The starting design is an 86-residue minibinder directed at the N-acetyltransferase domain of R584, an uncharacterized N-acetyltransferase from Acanthamoeba polyphaga mimivirus. Its third helix lies against a target helix and neighbouring strands, supported by its fourth helix and C-terminal loop. All structures and binding changes here come from computational modelling, not measurement.

Target: IVFETLDQNDSENVLSLDKLYLDSDQTIDRVRQNLSTNKGYIIGIKSDNKLEGYCWYKEISNNEVKIFWFCANKGYGTALYTFMEKYFKLNNYSRIVIDVSMEGSYAVRRINFWNHQGFKTYQVKTDNHKIHMEKDI

Starting design: MTIDELIVRAQRATTEDEQVSSAVAILLAVRDRGASRRMAIRVSIAIVLVIGDNDAAMDELKRRYRRAIGLPDDSPDLNFVNRRPQ

The binder's Ile45, Val48 and Leu49 cover a hydrophobic patch formed by the target's Phe3, Phe83, Tyr87 and Leu90. Around it, binder Arg37 reaches the target loop at Lys39, while binder Lys62 and the C-terminal loop form hydrogen bonds along target residues Lys89 to Tyr93.

## Variant 1: R37L

Binder Arg37, here replaced by leucine, hydrogen-bonds to the target's Tyr41 and the backbone of Lys39 and Gly40. R37L pushes predicted binding sharply downward. Leucine still rests against Tyr41, but its side chain cannot donate hydrogen bonds, which probably explains the loss.

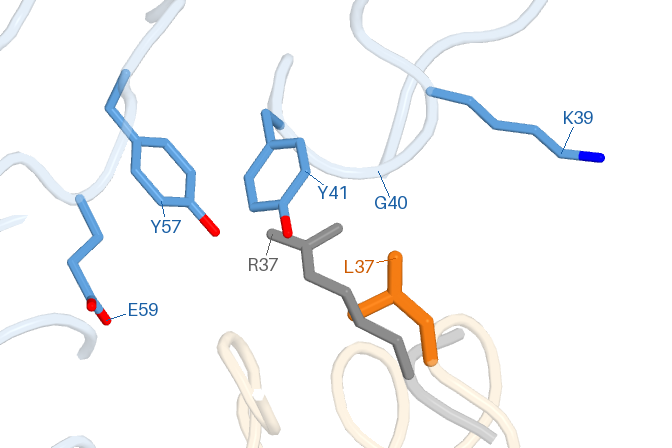
R37L near target Lys39, Gly40 and Tyr41, with the old side chain gray, the new one orange and target residues blue. The close-ups each come from a single predicted structure, whose polar contacts are dashed; the text follows the consensus of the predictions, so the two can differ.

## Variant 2: R37L, S44T and M58R

R37L now comes with replacements of binder Ser44, which touches target Tyr87 and hydrogen-bonds to Asn91, and binder Met58, which touches target Leu90. When all three enter the starting design, predicted binding improves greatly, making this the best design so far.

Thr44 keeps the Tyr87 contact, Arg58 lies along target Lys89 and Leu90 despite the lysine's like charge, and binder Arg38 gains a salt bridge to target Asp7. Since R37L alone is harmful, the benefit presumably comes from S44T, M58R or the combination.

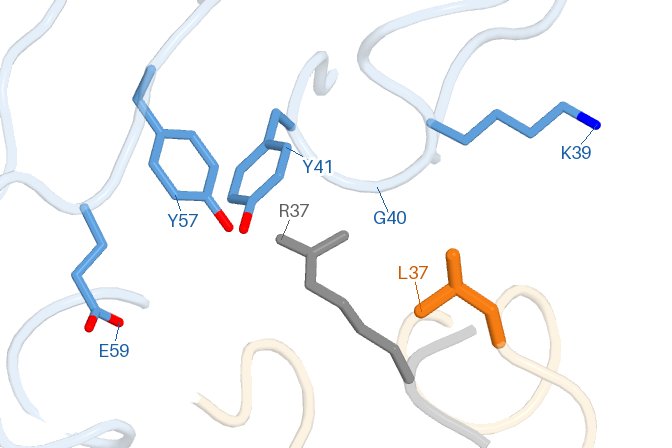
R37L with target Lys39, Gly40, Tyr41, Tyr57 and Glu59.

## Variant 3: L37Q

Binder Leu37, now resting on target Lys39, becomes glutamine. With L37Q present, the binder's hold is expected to stay about the same, and leucine is retained. Glutamine only grazes target Lys39 and Gly40, suggesting that neither side chain contributes much.

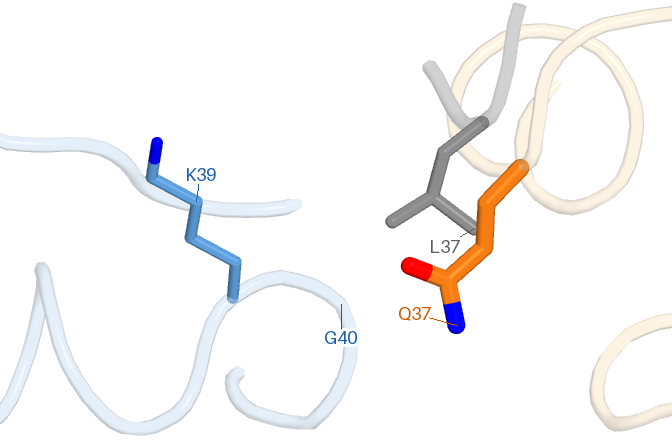
L37Q beside target Lys39 and Gly40.

## Variant 4: L78H, F80Y and N82K

In the binder's loop, Leu78 bonds through its backbone to target Asn92, Phe80 contacts target Leu90 and Asn91, and Asn82 touches target Tyr41. Carrying all three replacements, the binder forms a far weaker predicted interaction than the best design so far. The variant cannot be placed reliably on the target, so the cause remains unresolved.

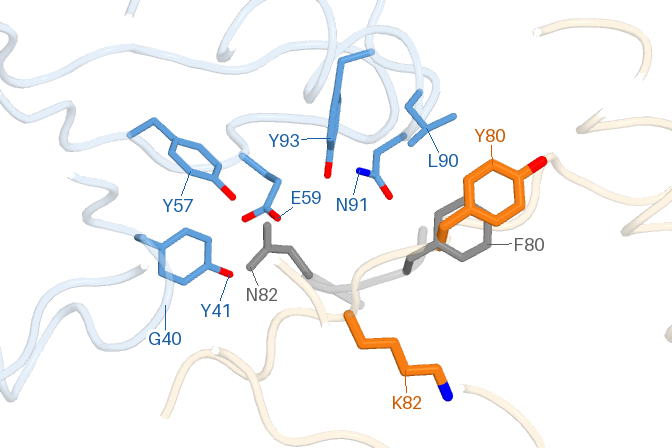
F80Y and N82K among target residues including Tyr41, Glu59, Leu90 and Asn91.

## Variant 5: I47V

Binder Ile47, which leans on target Leu90, is shortened by one carbon. The predicted outcome of I47V is an improvement in engagement, and it is carried forward. Valine still reaches Leu90, while binder Leu37, Ile41 and Asn82 gain contacts with target Tyr41, Tyr87 and Glu59, respectively. The smaller side chain may let the helix settle better.

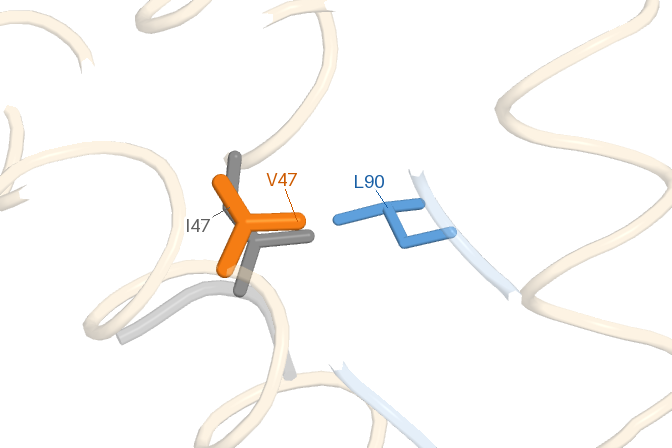
I47V beside target Leu90.

## Variant 6: L37D, R38V and L61I

Binder Leu37 touches target Tyr41, Arg38 bonds to target Thr5 and Asp7, and Leu61 grazes target Leu90. Together, their replacements drive modelled binding steeply down. Asp37 and Ile61 find no lasting partner, and Val38 rests on target Lys39. Losing the salt bridge while adding negative charge near Asp7 is a plausible cause, though not an isolated one.

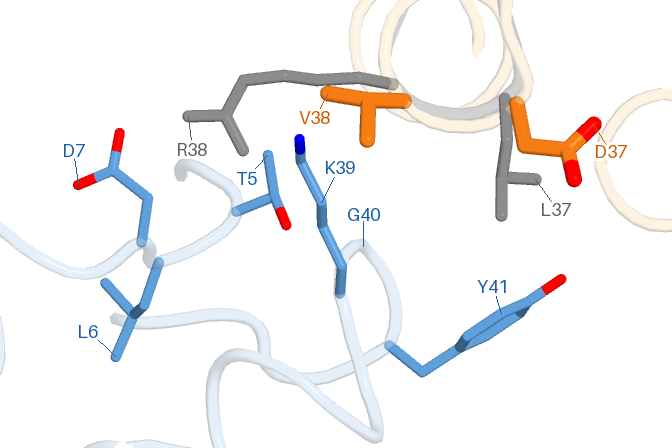
R38V and L37D near target Thr5, Asp7, Lys39 and Tyr41.

## Variant 7: I45L, L49F and D53L

Binder Ile45 and Leu49 both lie on target Phe3 and Phe83, and binder Asp53 forms a salt bridge with target Lys86. When the three replacements are introduced, predicted binding is greatly weakened. No dependable arrangement emerges, but reshaping two central side chains while removing a charge pair may spoil the fit.

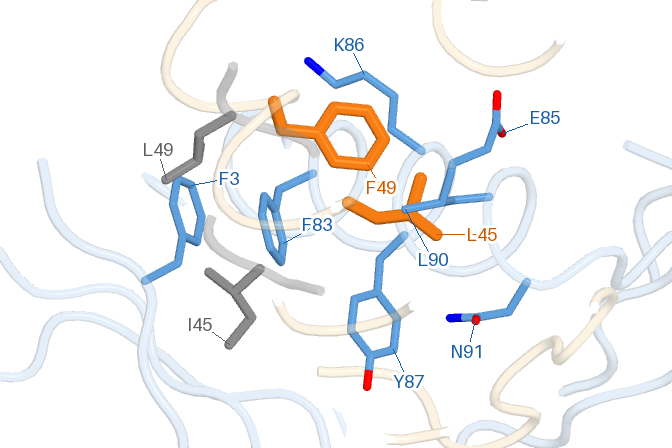
I45L and L49F, with the variant laid onto the earlier design's pose, near target Phe3, Phe83, Lys86 and Tyr87.

## Variant 8: L78E

Binder Leu78 meets target Asn92 through a backbone hydrogen bond. With glutamate there, the binder's hold is expected to loosen considerably. That bond survives, but binder Asn79 loses its bond to the backbone of target Asn91, and packing against target Tyr41 and Tyr87 diminishes. The charge may unsettle the binder's loop.

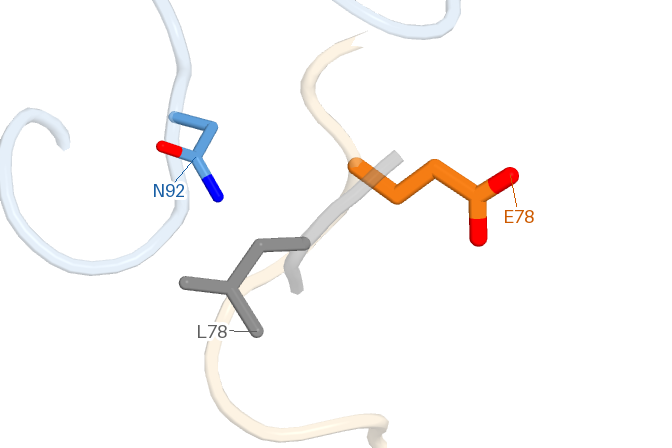
L78E beside target Asn92.

## Variant 9: K62A

Binder Lys62 lies across target Leu90 and hydrogen-bonds to Asn92 and the Lys89 backbone. Carrying K62A, the binder has a much weaker computed interaction than the best design so far. Its position becomes uncertain, probably because alanine has neither the reach nor the amino group to secure the end of the target helix.

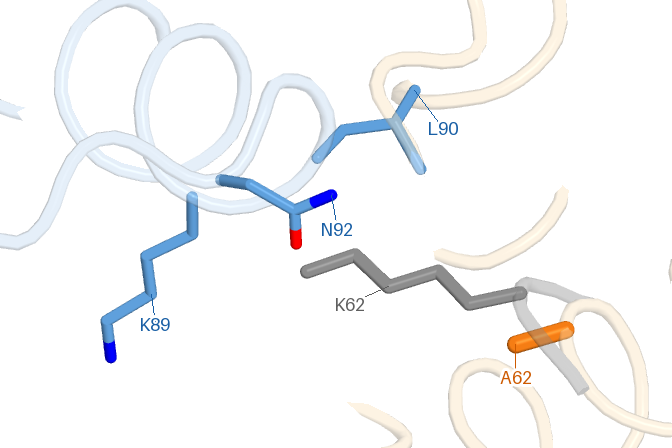
K62A with target Lys89, Leu90 and Asn92.

## Variant 10: L78K, F80L and R84Y

Binder Leu78 and Phe80 contact the target from Leu90 to Asn92, while binder Arg84 pairs with target Glu59 and bonds to Asn62. The predicted result of replacing all three is a large loss. Leu80 still touches Leu90 but lacks the backbone bond to target Asn91, and Lys78 and Tyr84 only skim the surface. Binder Arg83 takes over the salt bridge, apparently without compensating for the lost hydrogen bonds.

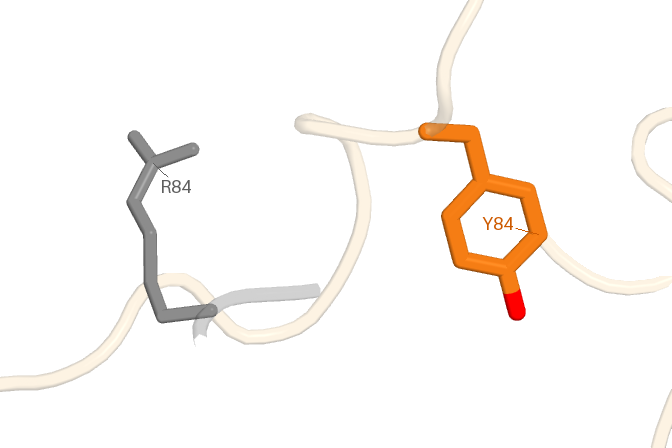
R84Y, with the old binder laid onto the new pose and no target residue close enough to be drawn.

## Variant 11: V48M

Binder Val48 nestles among target Phe83, Lys86, Tyr87 and Leu90. V48M sends predicted binding far lower. The complex has no reliable geometry, and a likely explanation is that methionine is too long for this enclosed site.

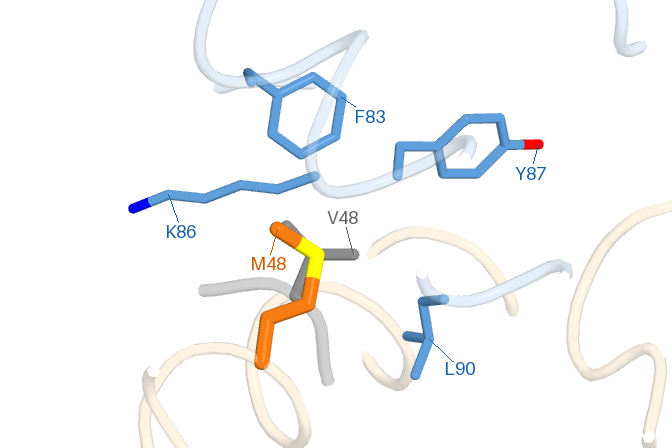
V48M amid target Phe83, Lys86, Tyr87 and Leu90.

## Variant 12: L37R

Binder Leu37, touching target Tyr41, reverts to arginine. When L37R enters the best design so far, modelled binding improves, and the replacement is kept. Arg37 hydrogen-bonds to the backbone of target Lys39, binder Arg83 gains a salt bridge to target Glu59, and binder Asn82 rearranges its bonds. Together with the first variant, this suggests that the target loop favors a long, charged hydrogen-bond donor.

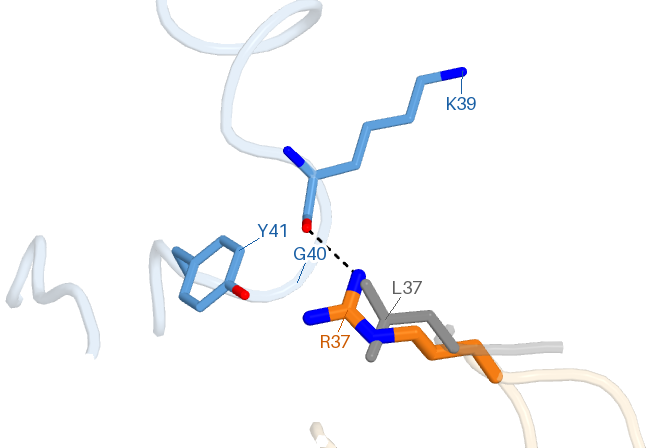
L37R beside target Lys39, Gly40 and Tyr41.

## Variant 13: R66E

Binder Arg66 only brushes target Asn92. With R66E in place, the binder's grip is predicted to slacken greatly. Glu66 makes no stable contact, binder Arg37 shifts its bond from target Lys39 to Gly40, and binder Asn82 leaves target Tyr41 and Tyr57. Charge reversal may act indirectly, since the local contacts do not explain so large a loss.

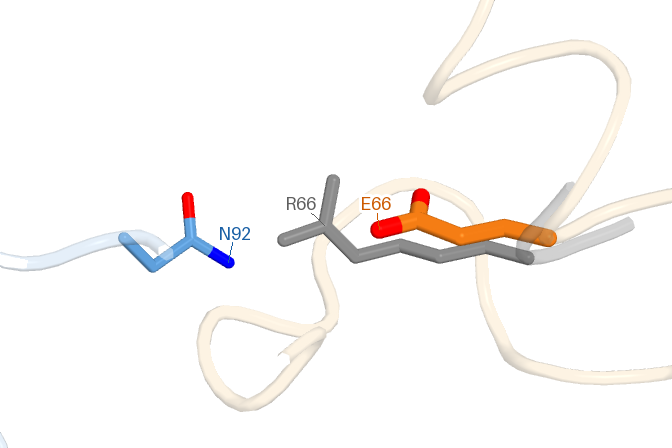
R66E near target Asn92.

## Variant 14: R38K, L49Q and D53T

Binder Arg38 and Asp53 form salt bridges with target Asp7 and Lys86, and binder Leu49 covers target Phe3 and Phe83. Carrying these replacements, the binder makes a weaker predicted interaction than the best design so far. Both salt bridges fade to glancing contacts, and Gln49 sets a polar side chain against the two rings. Any of these changes could contribute.

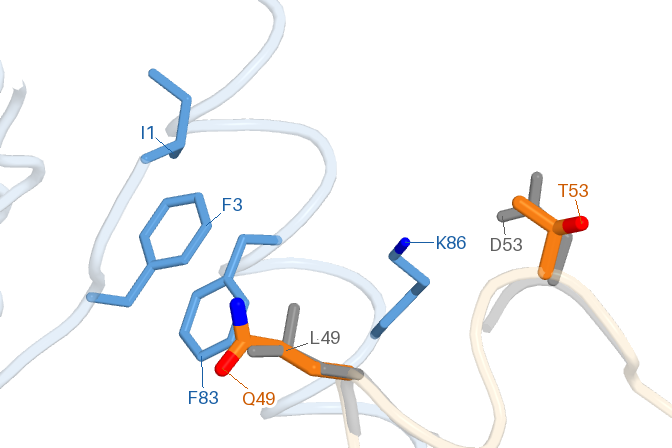
L49Q and D53T near target Phe3, Phe83 and Lys86.

## Variant 15: V81T

Binder Val81 lightly touches target Tyr57, Tyr87 and Asn91. The computed outcome of V81T is a loss of engagement. Threonine also makes little contact, but binder Leu78 and Asn79 lose hydrogen bonds to target Asn92 and Asn91. As the two side chains are similar in shape, added polarity may be what disturbs the loop.

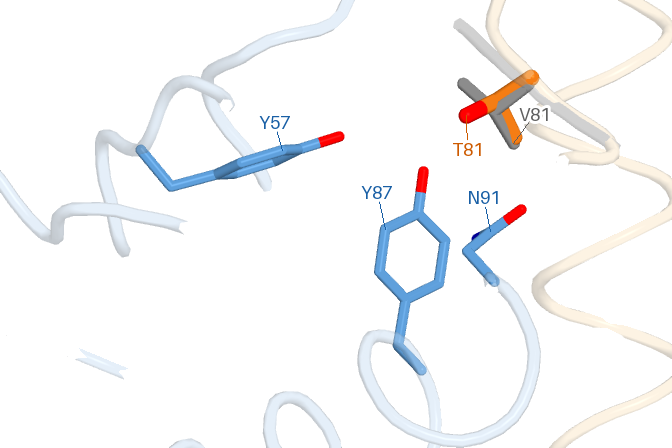
V81T with target Tyr57, Tyr87 and Asn91.

## Variant 16: V47E, L78Y and N82S

Binder Val47 touches target Leu90, Leu78 bonds to target Asn92, and Asn82 contacts target Tyr41, Tyr57, Glu59 and Tyr93. Replacing them pushes predicted binding strongly downward. No trustworthy placement results, so a charge beside Leu90 and the shorter reach of serine remain only candidate causes.

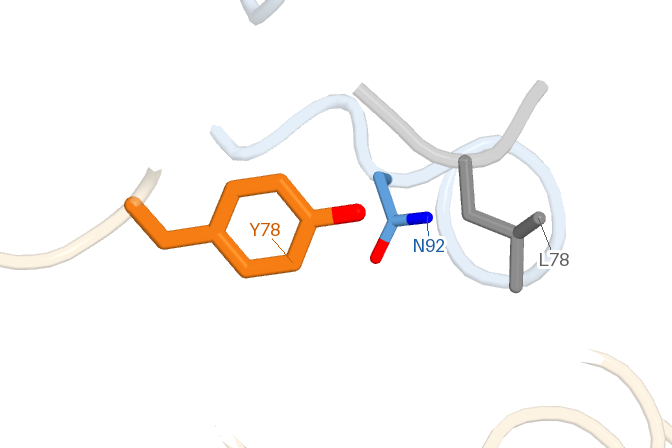
L78Y near target Asn92, with the variant laid onto the earlier design's pose.

## Variant 17: K62R

Binder Lys62, which engages target Lys89, Leu90 and Asn92, becomes arginine. When K62R is introduced, binding is predicted to weaken greatly. Arginine still bonds to Asn92, but the backbone bond moves from Lys89 to Leu90, and binder Leu78 loses its own bond to Asn92. The site appears to need lysine's geometry, with positive charge alone insufficient.

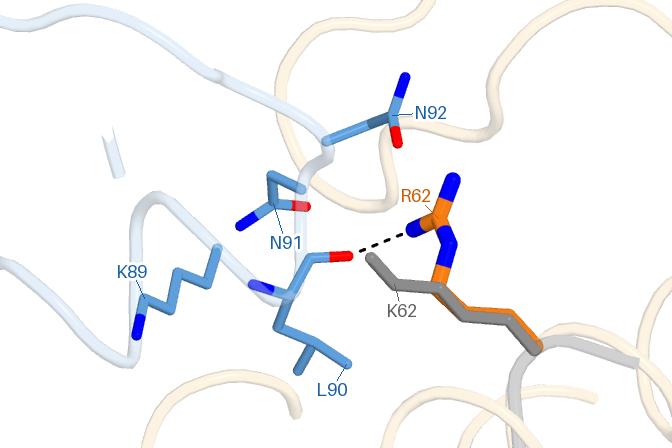
K62R with target Lys89, Leu90, Asn91 and Asn92.

## Variant 18: L61V

Binder Leu61 makes marginal contact with target Leu90. With L61V present, the binder's hold is expected to remain much the same, and the replacement is not adopted. Valine has no persistent target contact, consistent with a peripheral position, and the loss of binder Leu78's bond to target Asn92 has no evident cost here.

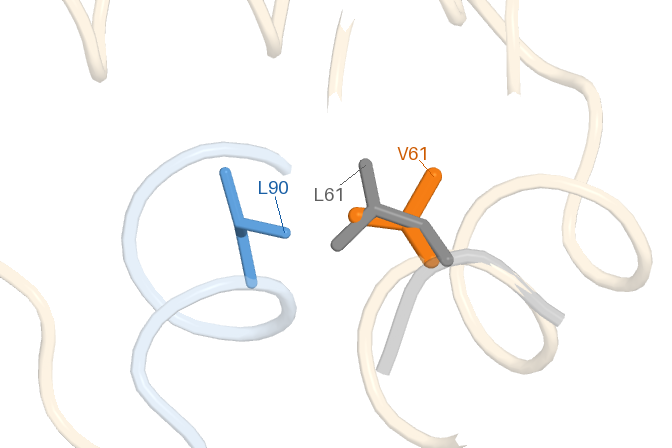
L61V near target Leu90.

## What the target favors

The best design overall is variant 12, which is predicted to bind far better than the start. It carries S44T, I47V and M58R, with the original Arg37 restored.

Final design: MTIDELIVRAQRATTEDEQVSSAVAILLAVRDRGASRRMAIRVTIAVVLVIGDNDAARDELKRRYRRAIGLPDDSPDLNFVNRRPQ

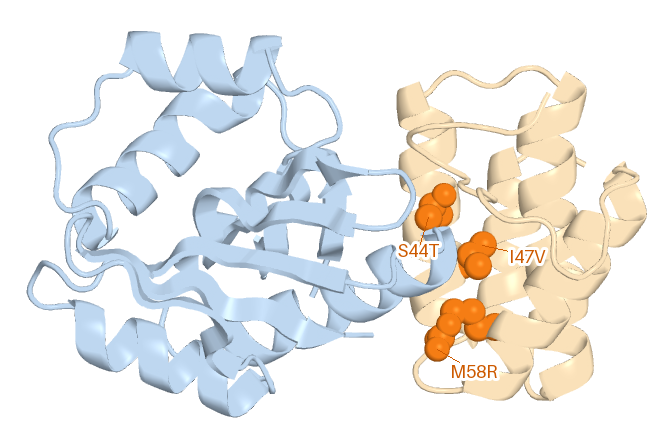
The final complex, with the target pale blue, the binder pale orange and side chains that differ from the start shown as orange spheres.

The predictions favor a core of aliphatic binder side chains, Ile45, Val47, Val48 and Leu49, over the target's Phe3, Phe83, Tyr87 and Leu90. Binder Thr44 and Arg58 are favored together, although their separate contributions are unknown. At the rim, the binder does best with arginine at 37 and lysine at 62, both donating hydrogen bonds to target backbone. Salt bridges from binder Arg38, Asp53 and Arg83 to target Asp7, Lys86 and Glu59 accompany the best design, but none is tested alone.

The predictions argue against lengthening binder Val48 to methionine, exchanging Lys62 even for arginine, placing acidic residues at 66 or 78, or making position 81 polar. Positions 66, 78 and 81 make little side-chain contact with the target, yet their residues seem to help keep the binder's loop where it can form its hydrogen bonds.